Student: What surface of the target does this binder cover?

Tutor: A mostly helical face of a bacterial DUF4145 domain-containing protein, where nonpolar side chains lie among glutamates, glutamines and asparagines. Every structure and binding outcome we discuss is a computed prediction, not a measurement.

Student: The target sequence is: MYEGRPSGGVEFYRLLFESPEFCAELGQVTLASGQLEAELIRLLKRKSPTKAAEGQPLGKLIQLAEKHQALDSNVISCLNELCKQRNYLAHNIYSLFIELIEETRLERSNLLDSDVHTYIERAWQLKENLIHLAEVVRDA

The starting binder, a nanobody, is: QVQLQESGGGLVQPGGSLRLSCAASGTLISLLKMGWYRQAPGKERELVASIAFRSGTYYAESVEGRFTISRDNVKNTLYLQMNSLKPEDTAMYYCRDFTFLSWGQGTQVTVSS

With each chain numbered sequentially, not by an antibody scheme, where do they meet?

Tutor: At the three binding loops. Leu31 in CDR1 rests against target Val75, Cys78, Leu133 and Val136, Phe53 in CDR2 lies by target His132, and CDR3 spans target Cys78 to Asn129. This is our first reference, meaning the best design so far.

Student: What do Phe98Ser and Phe100Tyr do together in CDR3?

Tutor: The design comes out far behind in the prediction. Ser98 retains the packing against target Gln125 and the backbone hydrogen bond to Asn129. Tyr100 keeps target Glu81 but loses Ser77 and Cys78. Its added hydroxyl may fit poorly there, though this pair cannot separate the two effects.

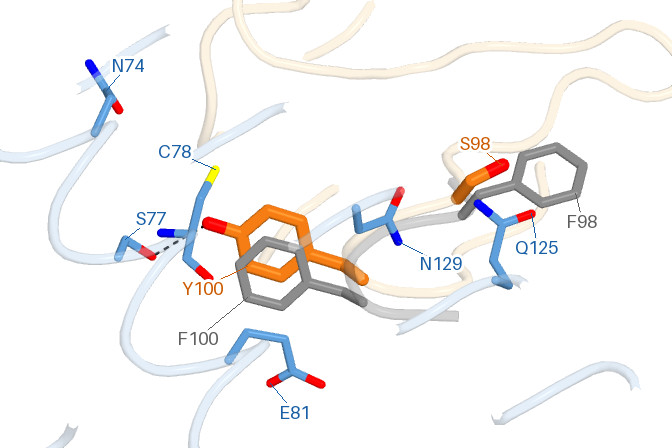
Phe98Ser and Phe100Tyr, with old side chains gray, new ones orange, and target residues including Cys78, Glu81 and Gln125 blue. These views use one predicted model apiece and draw its polar contacts as dashes; the text follows the consensus of the predictions, so the two can differ.

Student: And Ser55Gly in CDR2 with Leu101Gln in CDR3?

Tutor: They are computed to be about neutral, so the reference stays. Position 55 has no stable contact either way, and 101 only grazes the target. Contacts lost elsewhere, including binder Arg54's salt bridge to target Asp139, seem to cost little.

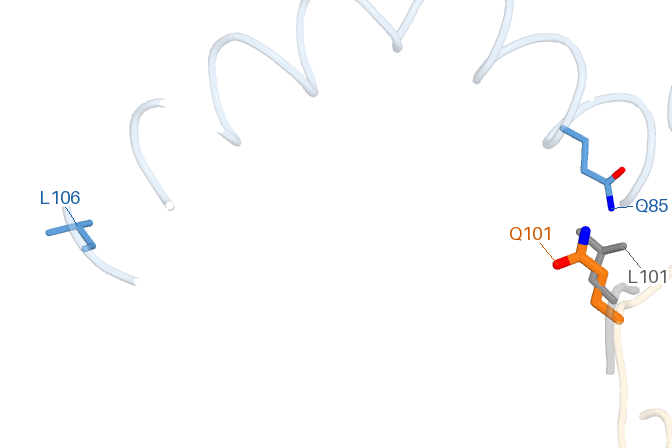
Leu101Gln with target Gln85 and Leu106.

Student: What about Phe53Gly alone?

Tutor: It is computed to be strongly unfavorable. The ring lies against target His132, Glu135 and Val136, and without it the binder cannot be placed reliably. Glycine probably both removes that packing and loosens CDR2.

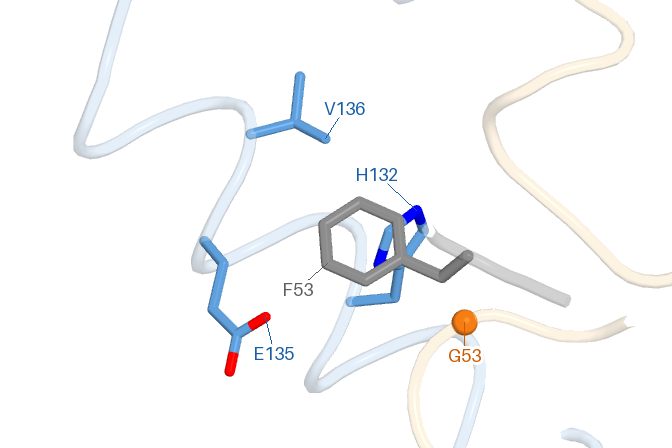
Phe53Gly with target His132, Glu135 and Val136.

Student: How does Leu28Gln in CDR1 fare?

Tutor: It comes out ahead in the prediction and becomes the reference. Both residues touch target Asn74, whose amide may prefer a polar neighbor. Binder Leu31 also gains target Asn74 and binder Thr99 gains Leu82, while binder Leu32 and Phe53 lose some packing, so the contacts offer no single explanation.

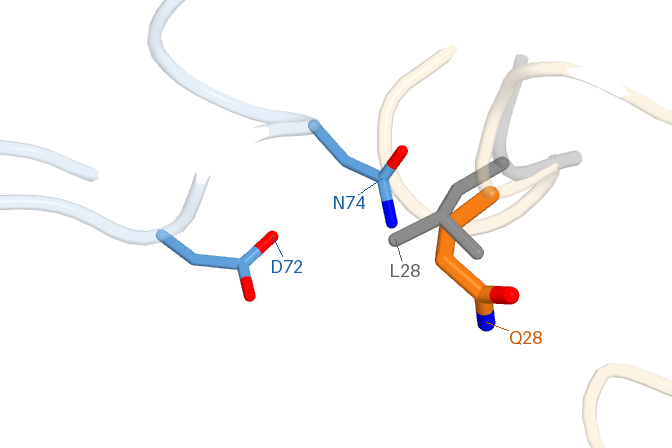
Leu28Gln with target Asp72 and Asn74.

Student: From there, what happens with Leu31Ile and Leu101Gln?

Tutor: The prediction puts that design far behind. Ile31 holds target Asn74, Val75 and Cys78 but loses Val136, which binder Phe53 picks up. Gln101 still just brushes target Gln85. Since Leu101Gln appears in an earlier neutral pair, I suspect isoleucine, whose branch near the backbone may suit this patch less well.

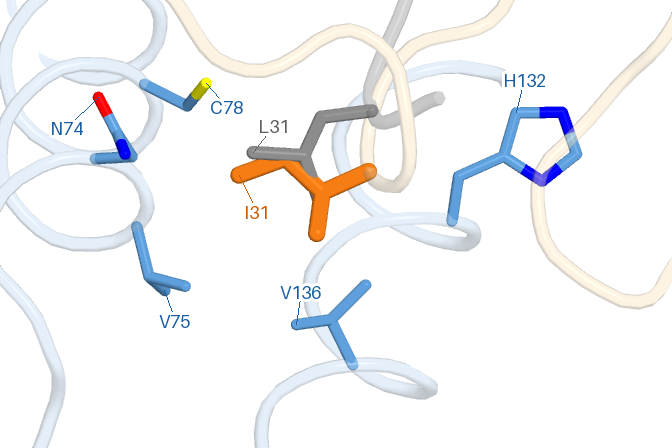
Leu31Ile with target Asn74, Val75, Cys78 and Val136.

Student: What of Thr27Tyr in CDR1 with Phe98His?

Tutor: The pair is computed to be highly unfavorable, with no dependable bound arrangement. In the reference, Thr27 skims target Asn74 and Cys78, and Phe98 leans on target Gln125. Either tyrosine's bulk or histidine's polarity could be responsible.

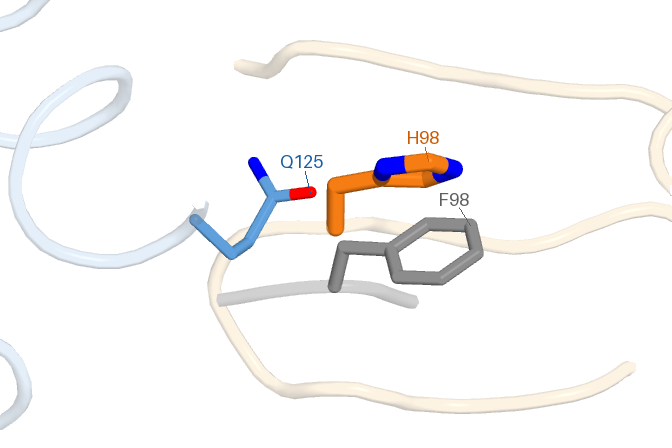
Phe98His with target Gln125.

Student: And Phe98Ile by itself?

Tutor: It falls far behind in the prediction. Phe98 contacts target Gln125 and Asn129, whereas the isoleucine design finds no convincing placement. Being hydrophobic is apparently not enough here, and branching beside the backbone may disturb the loop.

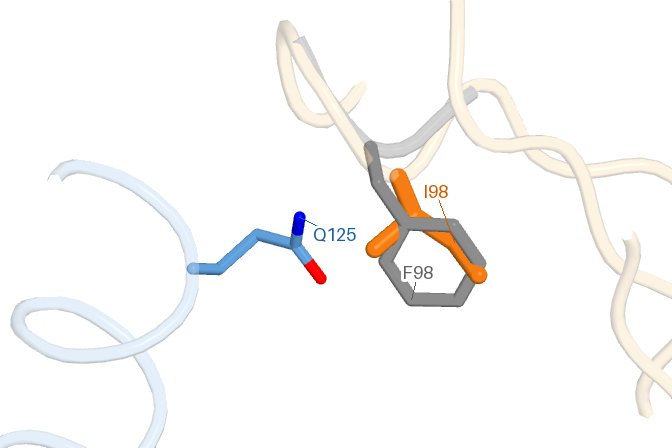
Phe98Ile laid onto the earlier design's pose, with target Gln125.

Student: What about Lys33Ser in CDR1 with Phe98Arg?

Tutor: This design comes out behind in the prediction. Lys33 hydrogen-bonds to target Gln125, while the shorter Ser33 hardly reaches it. Arg98 keeps the old contacts and adds its own hydrogen bond to that glutamine, but binder Thr99 loses target Leu82. The new bond may not repay those losses.

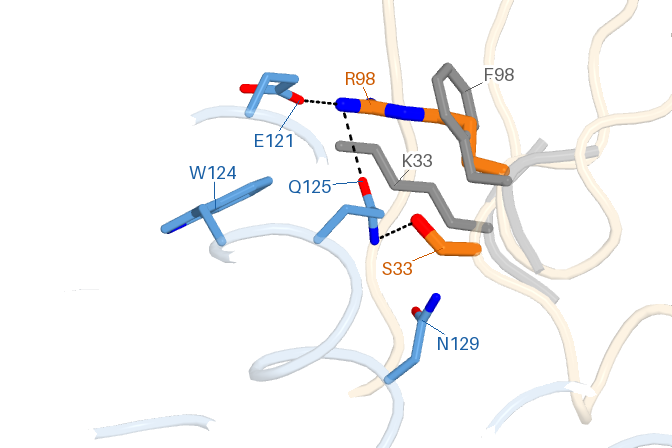
Lys33Ser and Phe98Arg with target Glu121, Trp124, Gln125 and Asn129.

Student: And Lys33Phe with Phe98Ser?

Tutor: That combination is computed to be favorable, and both mutations join Gln28 in the reference. Phe33 trades lysine's hydrogen bond for packing across target Trp124, Gln125, Glu128 and Asn129, plus a backbone bond to Asn129. Ser98 stays against target Gln125, hydrogen-bonds to Asn129 and bonds through its backbone to Gln85.

Elsewhere, binder Ser30 gains a backbone bond to target His132 and framework Tyr37 engages target Glu121, though binder Gln28 leaves Asn74. A nonpolar residue at 33 and a small polar one at 98 may seat the binder better together, but neither can take the credit alone.

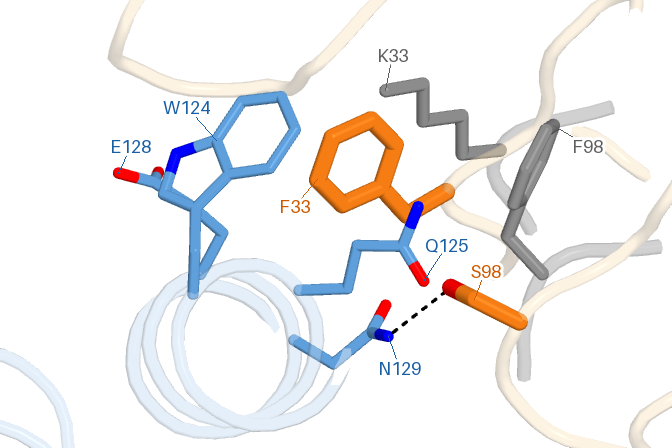
Lys33Phe and Phe98Ser with target Trp124, Gln125, Glu128 and Asn129.

Student: What does Arg54Lys do in CDR2?

Tutor: It comes out about level in the prediction and is not kept. Arg54 has no persistent contact in this reference, while Lys54 forms a salt bridge with target Glu135. Surface charge pairs often yield little because water competes for them, which may apply here.

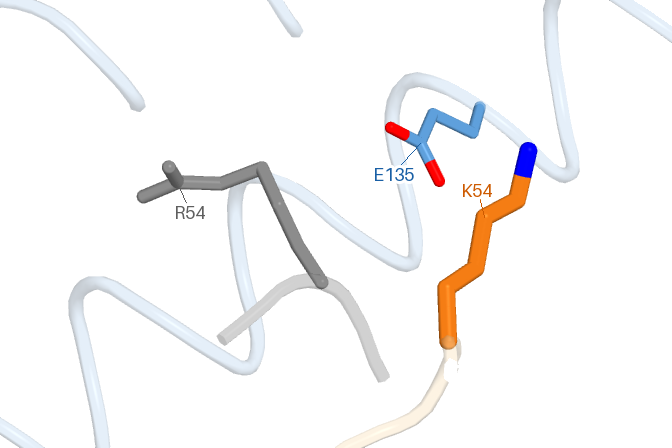
Arg54Lys with target Glu135, the old binder laid onto the new pose.

Student: How about Gln28Pro with Leu101Gly?

Tutor: The computed result is essentially unchanged, and the reference stands. Pro28 restores contact with target Asn74, and Gly101 gives up a faint touch on target Gln85. Either both effects are small or they cancel.

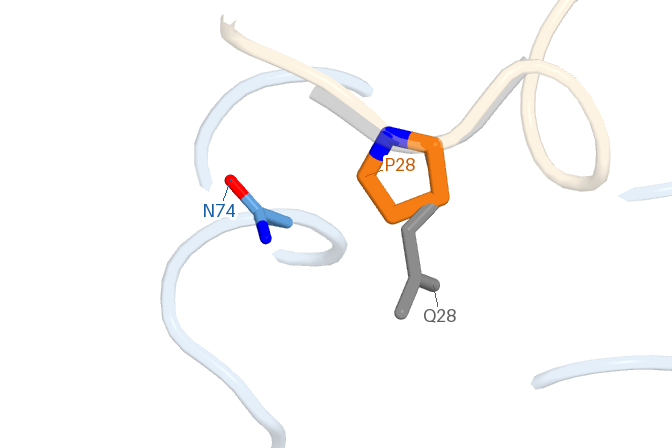
Gln28Pro with target Asn74.

Student: What happens with Tyr58Arg in CDR2, plus Thr99Ile and Leu101Arg in CDR3?

Tutor: They are computed to be strongly unfavorable. Arg58 keeps tyrosine's contact with target Trp124, and Ile99 adds target Glu81 and Asn129 to threonine's contacts. However, Arg101 brings its positive charge close to target Arg122, and binder Phe33 and Tyr37 lose hydrogen bonds. Repulsion is a plausible cause, though any of the three mutations could contribute.

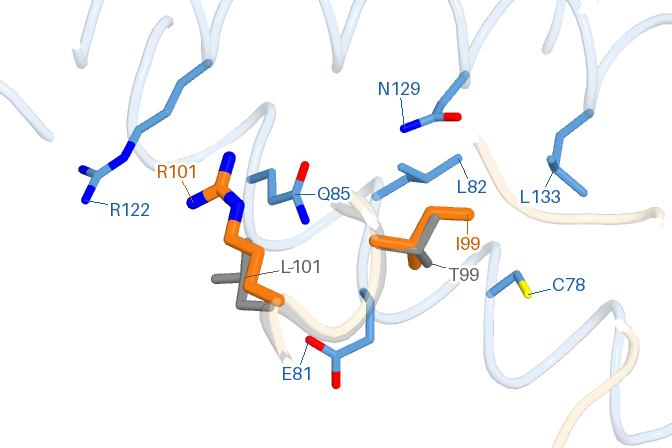
Thr99Ile and Leu101Arg with target Cys78, Glu81, Gln85, Arg122 and Asn129.

Student: And Phe100Tyr on its own?

Tutor: It lands far behind in the prediction. Phe100 fits against target Ser77, Cys78 and Glu81, but with tyrosine no trustworthy complex emerges. The hydroxyl probably lacks room or a bonding partner. This also suggests that tyrosine hurts the very first pair.

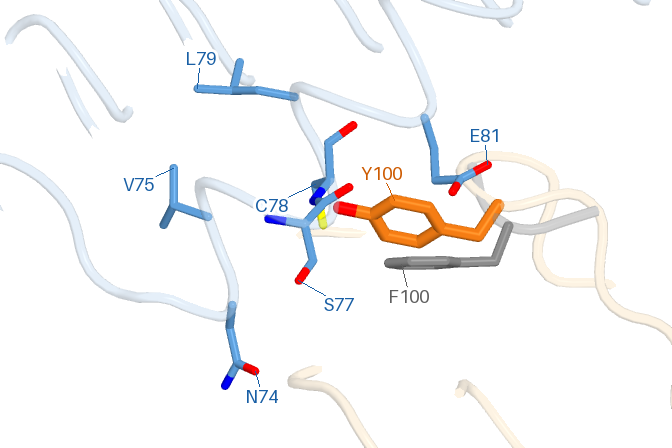
Phe100Tyr laid onto the earlier design's pose, with target Ser77, Cys78 and Glu81.

Student: What about Phe33Leu with Leu101Pro?

Tutor: That design is computed to be very unfavorable. Phe33 covers the target helix around Trp124 and Leu101 only skims target Gln85, but the new design's placement is too uncertain to compare. Losing the ring could matter, or proline could bend CDR3 right beside binder Phe100.

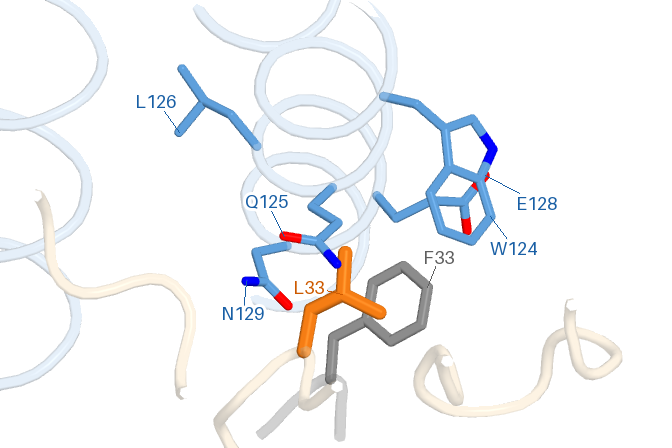
Phe33Leu with target Trp124, Gln125, Glu128 and Asn129.

Student: And Gln28Pro, Phe33Leu and Leu101Gln together?

Tutor: They come out ahead in the prediction, and all three enter the reference. Pro28 gains target Asn74. Leu33 no longer packs against target Asn129 but keeps the backbone bond to it, along with Trp124, Gln125 and Glu128. Gln101 remains marginal, while binder Ser50 gains target Trp124 and binder Phe53 gains Asn129.

No mutation is isolated here. Still, leucine is evidently acceptable at 33 in this setting, making Pro101 the likelier problem in the previous design.

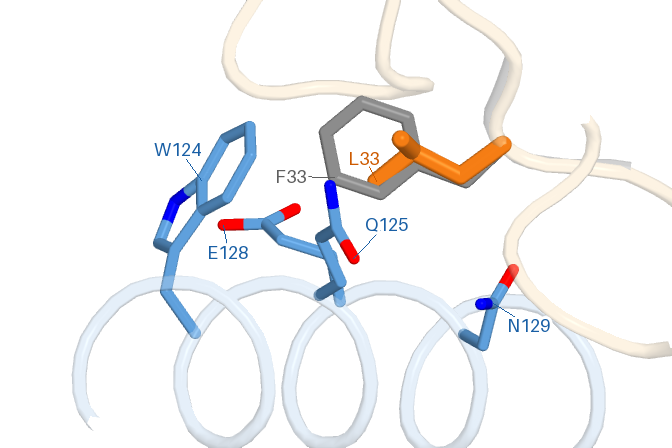
Phe33Leu beside target Trp124, Gln125, Glu128 and Asn129.

Student: What do Leu32His in CDR1 and Ser55Asn do?

Tutor: The prediction places them behind, so neither is kept. Like leucine, His32 makes only glancing contacts. Asn55 loses serine's hydrogen bond to target Glu128, and the contacts just gained by binder Ser50 and Phe53 disappear, although Phe53 picks up target Glu135. Ser55 may matter more now than in the starting design, where it has no steady partner, but histidine could share the blame.

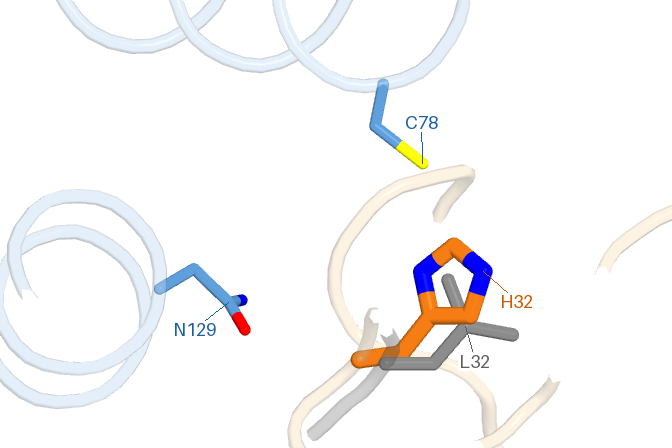
Leu32His with target Cys78 and Asn129.

Student: Which design is best overall?

Tutor: The one carrying Leu28Pro, Lys33Leu, Phe98Ser and Leu101Gln relative to the start. It comes out far ahead of the starting design in the prediction, with a confidently modelled interface.

Its sequence is: QVQLQESGGGLVQPGGSLRLSCAASGTPISLLLMGWYRQAPGKERELVASIAFRSGTYYAESVEGRFTISRDNVKNTLYLQMNSLKPEDTAMYYCRDSTFQSWGQGTQVTVSS

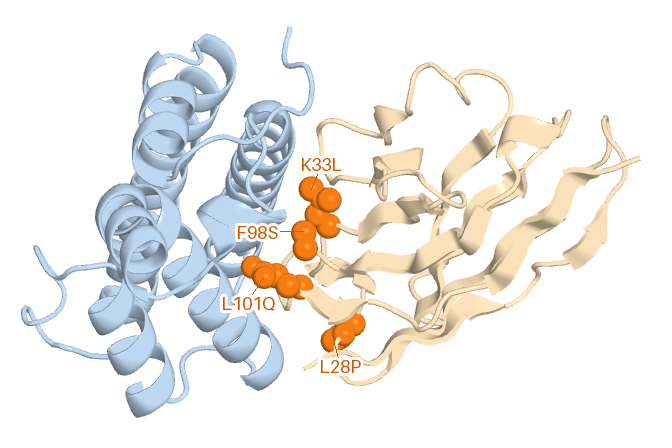
The whole final complex, with the target pale blue, the binder pale orange, and side chains that differ from the start as orange spheres.

Student: So what does this target want from a binder?

Tutor: The predictions favor closely fitted nonpolar side chains supported by hydrogen bonds. Around target Cys78, that means binder Leu31 and Phe100, with Thr99 alongside. By target His132, they favor keeping binder Phe53. Against target Trp124 and Gln125, they favor leucine or phenylalanine at binder position 33, paired with a small Ser98 that bonds to target Gln85 and Asn129. Binder Tyr37, Ser55 and Arg54 supply polar partners for target Glu121, Glu128 and Glu135, respectively, while binder positions 28 and 101 allow more variety.

The clearest things to avoid are glycine at 53, isoleucine at 98 and tyrosine at 100, each computed to be unfavorable alone. Combined mutations also cast doubt on isoleucine at 31, proline at 101, and a positive charge placed near target Arg122.